The target is a PEGA domain protein from Thermaceae, and the binder is an antibody Fv with a heavy and a light chain, each numbered sequentially from its own first residue.

Target: MLLGGLGLWWRGRAPDPARPTLYPVEFRLEPPGPRASVAVLEAPEGSQMPVGVELAEVPGVVVFDRPGVYRIRVRVPGRVPVESLIEVPSPGGVSIHLR
Starting design: VH: EVQLVQSGAEVKKPGESLKISCQAFGYDREFLQVEWIRQMPGQGLEWIGLIVDLMKVTNYNENFKGQATLSADKSSSTAYLQWSSLKASDTAMYFCARRSNSPEEQHALAYWGQGTMVTVSS VL: DVVMTQTPLSLPVTPGEPASISCTSGQSLLESDDDTYLHWYLQKPGQSPKLLIYKTSNRLSGVPDRFSGSGSGTDFTLKISRVEAEDVGVYFCSQRFETPLTFGQGTKLEIK

The two are predicted to dock like this:
Amino acid sequence: MLLGGLGLWWRGRAPDPARPTLYPVEFRLEPPGPRASVAVLEAPEGSQMPVGVELAEVPGVVVFDRPGVYRIRVRVPGRVPVESLIEVPSPGGVSIHLR
Amino acid sequence: EVQLVQSGAEVKKPGESLKISCQAFGYDREFLQVEWIRQMPGQGLEWIGLIVDLMKVTNYNENFKGQATLSADKSSSTAYLQWSSLKASDTAMYFCARRSNSPEEQHALAYWGQGTMVTVSS
Amino acid sequence: DVVMTQTPLSLPVTPGEPASISCTSGQSLLESDDDTYLHWYLQKPGQSPKLLIYKTSNRLSGVPDRFSGSGSGTDFTLKISRVEAEDVGVYFCSQRFETPLTFGQGTKLEIK
Repeated sequence: MLLGGLGLWWRGRAPDPARPTLYPVEFRLEPPGPRASVAVLEAPEGSQMPVGVELAEVPGVVVFDRPGVYRIRVRVPGRVPVESLIEVPSPGGVSIHLR
Repeated sequence: EVQLVQSGAEVKKPGESLKISCQAFGYDREFLQVEWIRQMPGQGLEWIGLIVDLMKVTNYNENFKGQATLSADKSSSTAYLQWSSLKASDTAMYFCARRSNSPEEQHALAYWGQGTMVTVSS
Repeated sequence: DVVMTQTPLSLPVTPGEPASISCTSGQSLLESDDDTYLHWYLQKPGQSPKLLIYKTSNRLSGVPDRFSGSGSGTDFTLKISRVEAEDVGVYFCSQRFETPLTFGQGTKLEIK
């Protein structure tokens, strides 16, 4: 079912102006292998990101609602969490060095 | 500046379901992030969970998974707590609360609803 | 879950005297950072809890300076330098270091 509307629709994936801009950030872990959870510990003013709760698993993409500097916590089960400051947007992603 | 107004007290029988509301008013009402806390009579506070409408995130206390369901309606700036198959031990005051969007205070619950008393008895 | 333990659970106080409430967490609330995720709330009779102190020691705007918080790691204290009748209620510490958010059992402050 190839209607021209389908191709145009997916190529026009720019956010609708009436919808908030969202910022995907790729999280990588160093060394690779473990899976971890991420929580936001501090968000820029006006951000609706949940704070102090695990909101996503990494490695993977975490979506942020506002540009700015975030303090995040990455936890591999059974290990001491790692805290990091990240800046959003981060089109190249971020690498979190595990301890 | 932010006000959270909860629905009125309810009297229920065991096995019935509950749906209570928490409506946000004020400058920042489109910031629809709500946490739910219950307090059984004469006892401490238990966190039920959190909903963030914009991010489509819900997070539940493991103790209440399968019983509690959180939802929100952005158009009315209202969050809901649903509770399936109530027991007498679910008799409690149910609070909604919200964090500040100020970076310094973000982890604390700065705004609380007035509470909704739910009594479950035969 | 991070267990928060308060002492005492009941605290009768003569007006004008100091009061002190202890809160102990089952794990450190401070990692590689100066910030702590320990907060204090007061629930006056018939009311919702109200935030008093956030991040261990910061008074919320409008909270009298007779209230002070201190501590780090696992041991935290709320002090009232001179108790007034309006201070009656149940005091809760809480942590948001880990999910679920947890509260101490509460300390009921009463005028004796």

No laboratory measurement stands behind the structures or the binding outcomes here; all are computed predictions.

Step 1. The parent sequence is the starting design. Its heavy Asn101 lightly touches target Glu45 and Gly46, and its light Asp35 sits near target Glu42, a like charge. Can you tell me whether serine in place of heavy Asn101, with phenylalanine in place of light Asp35, is predicted to improve or worsen binding?

Result: Neither; it looks about neutral, and the parent sequence stays. Ser101 forms a backbone-to-backbone hydrogen bond with Gly46, and Phe35 rests against Arg71, while heavy Met55 loses its contact with Asp65. Perhaps these small changes offset one another.

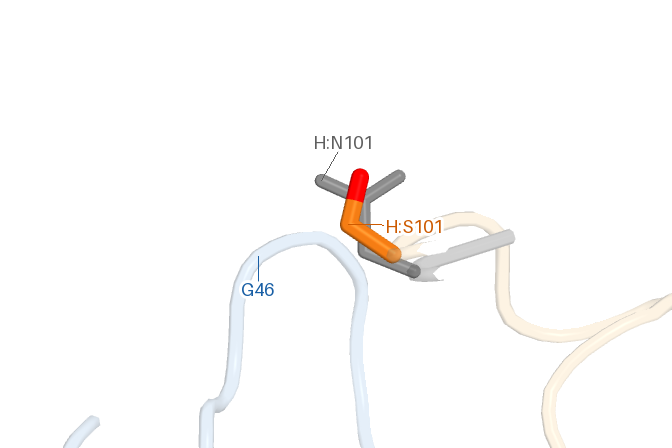
Serine in place of heavy Asn101, old side chain gray and new one orange, beside target Gly46 in blue. Throughout, dashed lines are the polar contacts of just the one model drawn; the discussion ignores those that don't recur across predictions.

Step 2. Heavy Leu50 lightly touches target Pro50; light Glu31 and Ser32 each brush target Glu83. Is the joint substitution of lysine in place of heavy Leu50, isoleucine in place of light Glu31 and proline in place of light Ser32 a predicted gain of affinity?

Result: No, predicted affinity falls by a large margin, and the parent sequence stays. The model does not place this variant reliably, so its new contacts cannot be read. One possible cost is the charge lysine brings to a spot where leucine meets a proline.

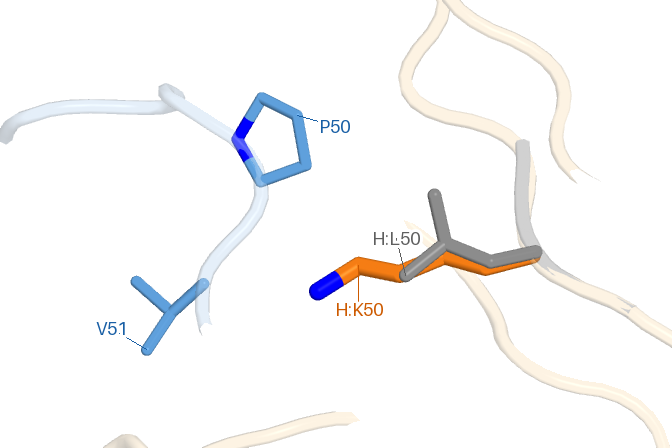
Lysine in place of heavy Leu50, laid onto the earlier design's pose, with target Pro50 and Val51.

Step 3. Heavy Met55 lies against target Met49, Val63 and Asp65. The side chains of heavy Gln106 and His107 hydrogen-bond to the backbones of Ala43 and Leu41 respectively, and both residues also touch Val51. Report the expected binding outcome of phenylalanine in place of Met55, proline in place of Gln106 and serine in place of His107, relative to the parent sequence.

Result: Likely far worse than the reference, so the parent sequence stays. No dependable contacts emerge for the variant. A plausible contributor is proline at 106, whose side chain cannot hydrogen-bond as glutamine's does.

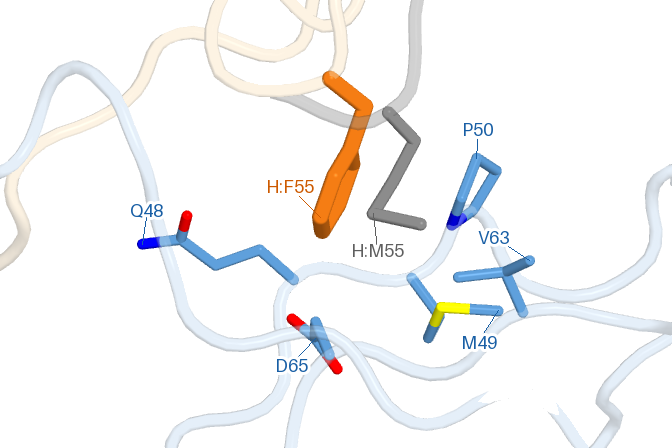
Phenylalanine in place of heavy Met55, with target Gln48, Met49, Pro50, Val63 and Asp65.

Step 4. Light Asp33 forms a salt bridge with target Arg71, and light Arg96 lies against Gly52. Does asparagine in place of Asp33, together with lysine in place of Arg96, weaken predicted binding?

Result: Yes, it does, and the parent sequence stays. Asn33 still hydrogen-bonds to Arg71, and Lys96 keeps Gly52 while its side chain reaches the backbone of Val51. New contacts also appear elsewhere, including a salt bridge from light Lys55 to Glu42. The likeliest cost is the lost charge pairing at Arg71, though the two substitutions are not separated.

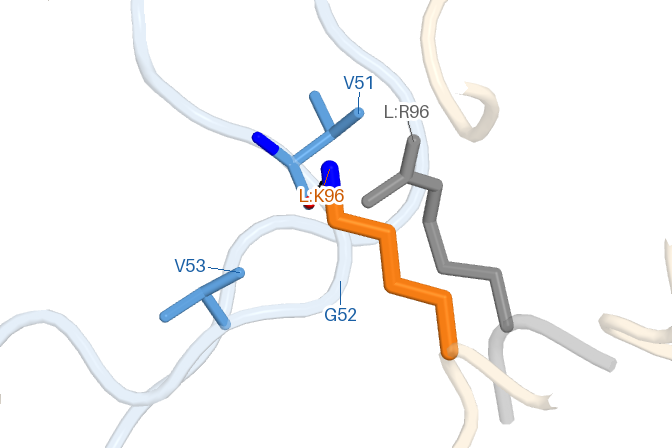
Lysine in place of light Arg96, with target Val51, Gly52 and Val53.

Step 5. The side chain of heavy Gln33 hydrogen-bonds to the backbone of target Gln48; heavy Val52 touches Pro50 and heavy Leu54 touches Pro20. Can you tell me whether aspartate in place of Gln33, threonine in place of Val52 and isoleucine in place of Leu54 are together predicted to improve or worsen binding?

Result: They worsen it greatly, and the parent sequence stays. The predicted pose is too uncertain to show what replaces the old contacts. Threonine may suit Pro50 less well than valine, since it adds a polar group to a greasy contact.

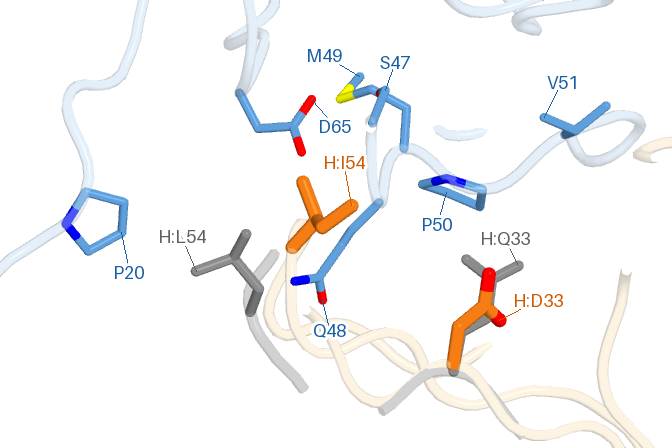
Isoleucine in place of heavy Leu54 and aspartate in place of heavy Gln33, laid onto the earlier design's pose, with target Pro20, Ser47, Gln48, Met49, Pro50, Val51 and Asp65.

Step 6. Heavy Gln106 holds the backbone of target Ala43 and touches Val51, light Asp33 pairs with Arg71, and light Thr99 grazes Gly52, Val53 and Glu54. Is leucine in place of Gln106, with asparagine in place of Asp33 and glycine in place of Thr99, a predicted gain-of-affinity substitution?

Result: No, it sharply reduces predicted affinity, and the parent sequence stays. Again the variant has no reliable placement. Leucine cannot make glutamine's side-chain hydrogen bond, which may contribute.

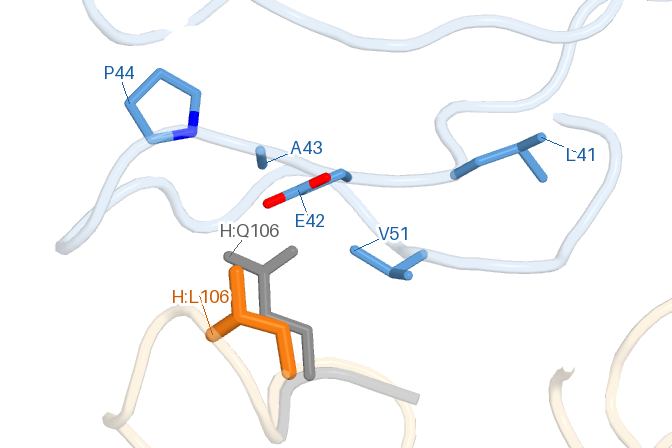
Leucine in place of heavy Gln106, laid onto the earlier design's pose, with target Leu41, Glu42, Ala43, Pro44 and Val51.

Step 7. Heavy Glu105 has no steady contact with the target. Heavy His107 hydrogen-bonds through its side chain to the backbone of target Leu41 and touches Leu41 and Val51. Report the expected binding outcome of leucine in place of Glu105 and serine in place of His107, relative to the parent sequence.

Result: Likely improved relative to the reference, so both substitutions carry forward into a new parent sequence. Leu105 still has no steady contact, and Ser107 only grazes Val51. Heavy Pro103 gains contact with Glu42, while light Lys55 comes near Arg71, a like charge. These contacts do not explain the gain.

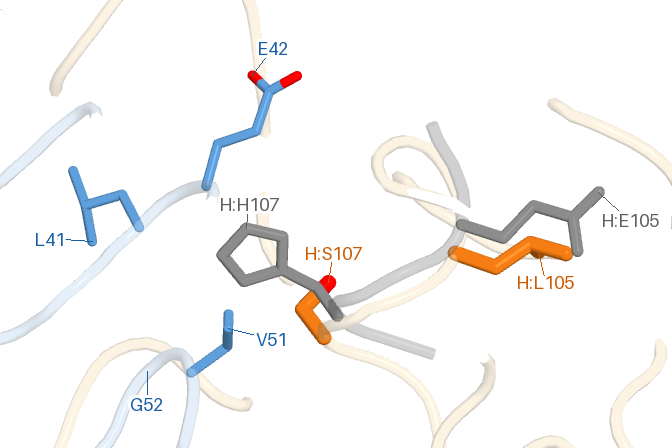
Serine in place of heavy His107 and leucine in place of heavy Glu105, with target Leu41, Glu42, Val51 and Gly52.

Step 8. Heavy Pro103 touches target Glu42 and Glu45. Light Glu98 forms a salt bridge with Arg75 but sits near Glu54, a like charge. Does arginine in place of Pro103, with aspartate in place of Glu98, weaken predicted binding?

Result: No, it is predicted to strengthen it, and both substitutions carry forward. Arg103 lies against Glu42, and its backbone hydrogen-bonds to Glu45. Asp98 pairs with both Arg73 and Arg75, though Glu54 remains close. Arginine's positive charge plausibly suits this acidic patch, but the two substitutions are not separated.

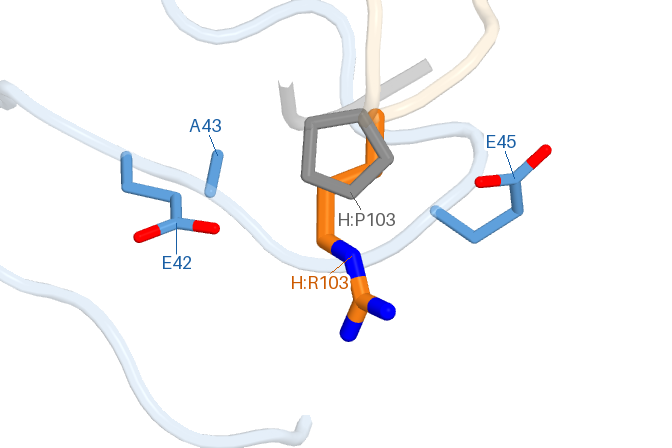
Arginine in place of heavy Pro103, with target Glu42, Ala43 and Glu45.

Step 9. The side chain of heavy Arg99 hydrogen-bonds to the backbones of target Ser47 and Met49. Heavy Asn101 shares a backbone-to-backbone hydrogen bond with Gly46, and heavy Gln106 holds the backbone of Ala43. Can you tell me whether phenylalanine in place of Arg99, proline in place of Asn101 and arginine in place of Gln106 are predicted to improve or worsen binding?

Result: They worsen it greatly, and the parent sequence stays. Phe99 now touches Pro50, Pro101 touches Gln48, and Arg106 reaches the backbone of Ser47 while keeping Val51. Phenylalanine's side chain cannot replace Arg99's hydrogen bonds, a likely part of the loss.

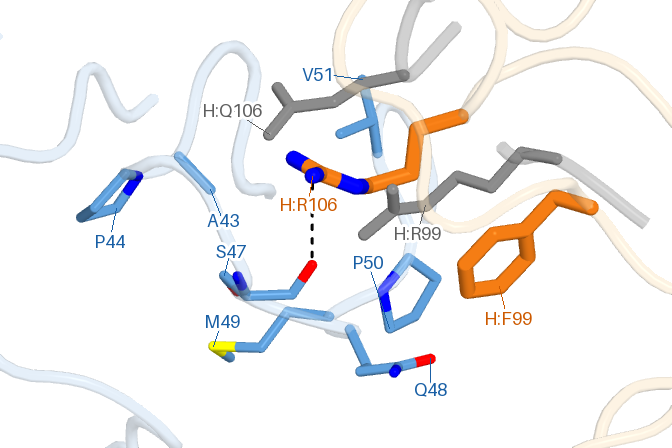
Arginine in place of heavy Gln106 and phenylalanine in place of heavy Arg99, with target Ala43, Pro44, Ser47, Gln48, Met49, Pro50 and Val51.

Step 10. Heavy Leu50 touches target Pro50 and Val53; heavy Arg99 and Asn101 hold the loop at Gly46, Ser47 and Met49 as before. Is tyrosine in place of Leu50, phenylalanine in place of Arg99 and tyrosine in place of Asn101 a predicted gain-of-affinity combination?

Result: No, predicted affinity drops greatly, and the parent sequence stays. The new contacts cannot be modelled with confidence. Tyrosine's bulk may fit poorly where leucine and asparagine sat.

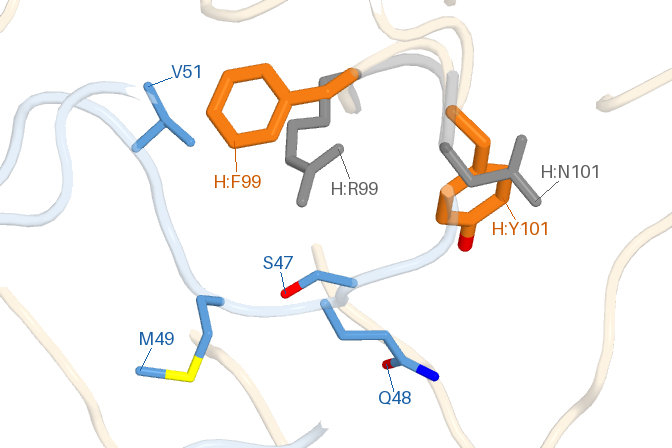
Phenylalanine in place of heavy Arg99 and tyrosine in place of heavy Asn101, laid onto the earlier design's pose, with target Ser47, Gln48, Met49 and Val51.

Step 11. Heavy Leu50 touches target Pro50 and Val53, heavy Leu54 touches Pro20, Gln48 and Asp65, and light Asp98 pairs with Arg73 and Arg75. Report the expected binding outcome of threonine in place of Leu50, glycine in place of Leu54 and asparagine in place of Asp98, relative to the parent sequence.

Result: Likely impaired relative to the reference, so the parent sequence stays. Thr50 only grazes Val53, Gly54 has no steady contact, and Asn98 keeps a hydrogen bond to Arg75 alone. Heavy Glu30 gains a salt bridge with Arg66, but that does not rescue the design. Lost greasy surface at 50 and 54 is a likely cause.

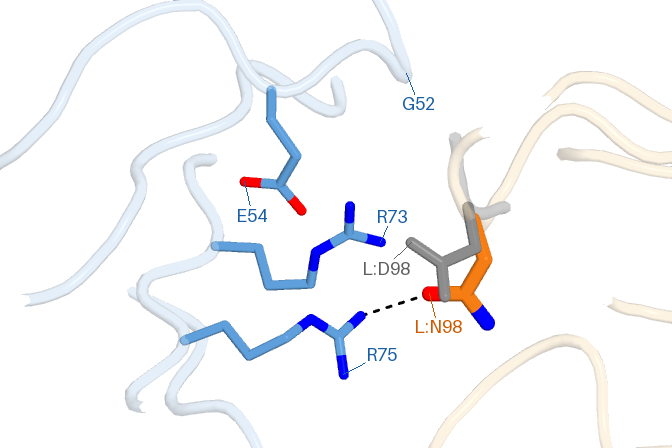
Asparagine in place of light Asp98, with target Gly52, Glu54, Arg73 and Arg75.

Step 12. Heavy Glu30 lightly touches target Gln48, heavy Leu54 covers Pro20, Gln48 and Asp65, and heavy Ser107 grazes Val51. Does aspartate in place of Glu30, with isoleucine in place of Leu54 and threonine in place of Ser107, weaken predicted binding?

Result: Yes, it does, and the parent sequence stays. Asp30 has no steady contact, Ile54 keeps only Pro20, and Thr107 grazes Leu41 and Val51. Light Tyr37 also loses its hold on Leu41. Isoleucine's different shape may explain the reduced cover at 54.

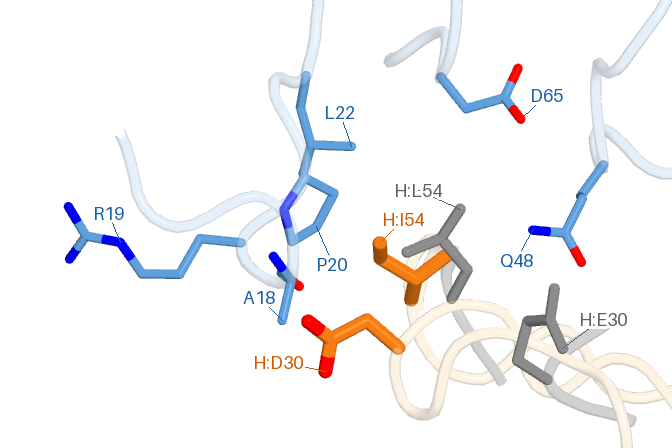
Isoleucine in place of heavy Leu54 and aspartate in place of heavy Glu30, with target Ala18, Arg19, Pro20, Leu22, Gln48 and Asp65.

Step 13. Heavy Gln33 hydrogen-bonds through its side chain to the backbone of target Gln48, heavy Leu54 covers Pro20, Gln48 and Asp65, and heavy Gln106 holds the backbone of Ala43. Can you tell me whether asparagine in place of Gln33, phenylalanine in place of Leu54 and arginine in place of Gln106 are predicted to improve or worsen binding?

Result: They worsen it greatly, and the parent sequence stays. Asn33 only grazes Gln48, and Phe54 shifts to Leu22, Met49 and Asp65. Arg106 reaches the backbones of Ala43, Pro44 and Ser47, yet heavy Arg99 loses its hydrogen bonds to Ser47 and Met49. That loss may outweigh the gains.

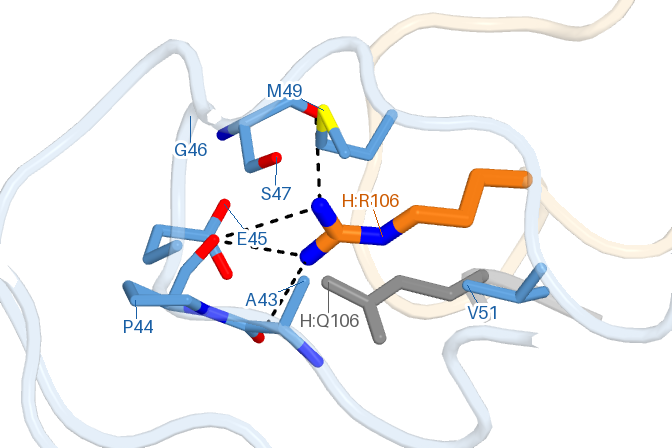
Arginine in place of heavy Gln106, with target Ala43, Pro44, Glu45, Gly46, Ser47, Met49 and Val51.

Step 14. Heavy Gln33 holds the backbone of target Gln48. Light Asp98 pairs with Arg73 and Arg75 but lies near Glu54, and light Thr99 grazes Gly52, Val53 and Glu54. Is asparagine in place of Gln33, tryptophan in place of Asp98 and alanine in place of Thr99 a predicted gain-of-affinity combination?

Result: Yes, predicted affinity improves, and all three substitutions carry forward. Asn33 hydrogen-bonds to Gln48, Trp98 covers Arg73 and Pro81, and Ala99 rests on Val53. Heavy Arg103 also reaches the backbone of Val69. Tryptophan's broad aromatic surface plausibly suits Pro81 and Arg73, though its share of the gain is not isolated.

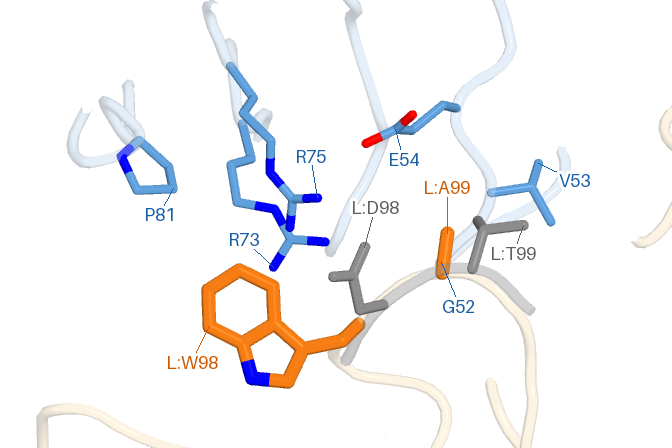
Tryptophan in place of light Asp98 and alanine in place of light Thr99, with target Gly52, Val53, Glu54, Arg73, Arg75 and Pro81.

Step 15. Heavy Met55 fills a site lined by target Leu22, Met49, Val63, Phe64 and Asp65, and heavy Arg99 holds the backbones of Ser47 and Met49. Report the expected binding outcome of phenylalanine in place of each, relative to the parent sequence.

Result: Likely far worse than the reference, so the parent sequence stays. The model gives no trustworthy new contacts. Losing Arg99's hydrogen-bonding side chain is a probable factor, but Met55 changes at the same time.

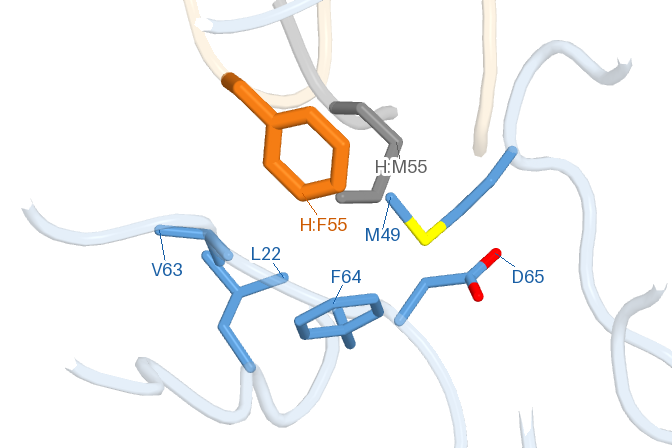
Phenylalanine in place of heavy Met55, with target Leu22, Met49, Val63, Phe64 and Asp65.

The overall best is therefore the parent sequence left standing, with heavy Asn33, Arg103, Leu105 and Ser107 and light Trp98 and Ala99. It is predicted to bind far better than the starting design.

Final design: VH: EVQLVQSGAEVKKPGESLKISCQAFGYDREFLNVEWIRQMPGQGLEWIGLIVDLMKVTNYNENFKGQATLSADKSSSTAYLQWSSLKASDTAMYFCARRSNSRELQSALAYWGQGTMVTVSS VL: DVVMTQTPLSLPVTPGEPASISCTSGQSLLESDDDTYLHWYLQKPGQSPKLLIYKTSNRLSGVPDRFSGSGSGTDFTLKISRVEAEDVGVYFCSQRFWAPLTFGQGTKLEIK

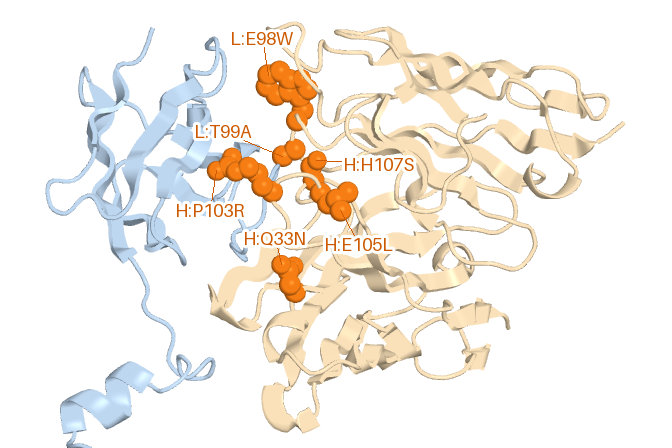
The whole final complex, target pale blue and binder pale orange, with side chains that differ from the start as orange spheres.

What does this target want from a binder? The predictions favor a heavy chain that grips the target's 43 to 49 loop with polar side chains: Arg99 on the backbones of Ser47 and Met49, and Gln106 on that of Ala43. Every design with phenylalanine at 99, or with proline, leucine or arginine at 106, fares far worse, always alongside other substitutions. Arginine at heavy 103 suits Glu42 and Glu45.

Beside that loop, the predictions favor greasy side chains: leucine at heavy 50 and 54, and methionine at 55. Avoid lysine, tyrosine or threonine at 50, and treat phenylalanine at 55 with suspicion. Heavy 101 tolerates serine in one combination, but proline and tyrosine appear only in much weaker designs. Asparagine at heavy 33 depends on its partners, appearing in both a gain and a large loss.

On the light chain, keep Asp33 for Arg71, and favor tryptophan at 98 over Arg73 and Pro81, with small alanine at 99 against Val53. Most of these substitutions are tested together, so each lesson is a lead, not a proven rule.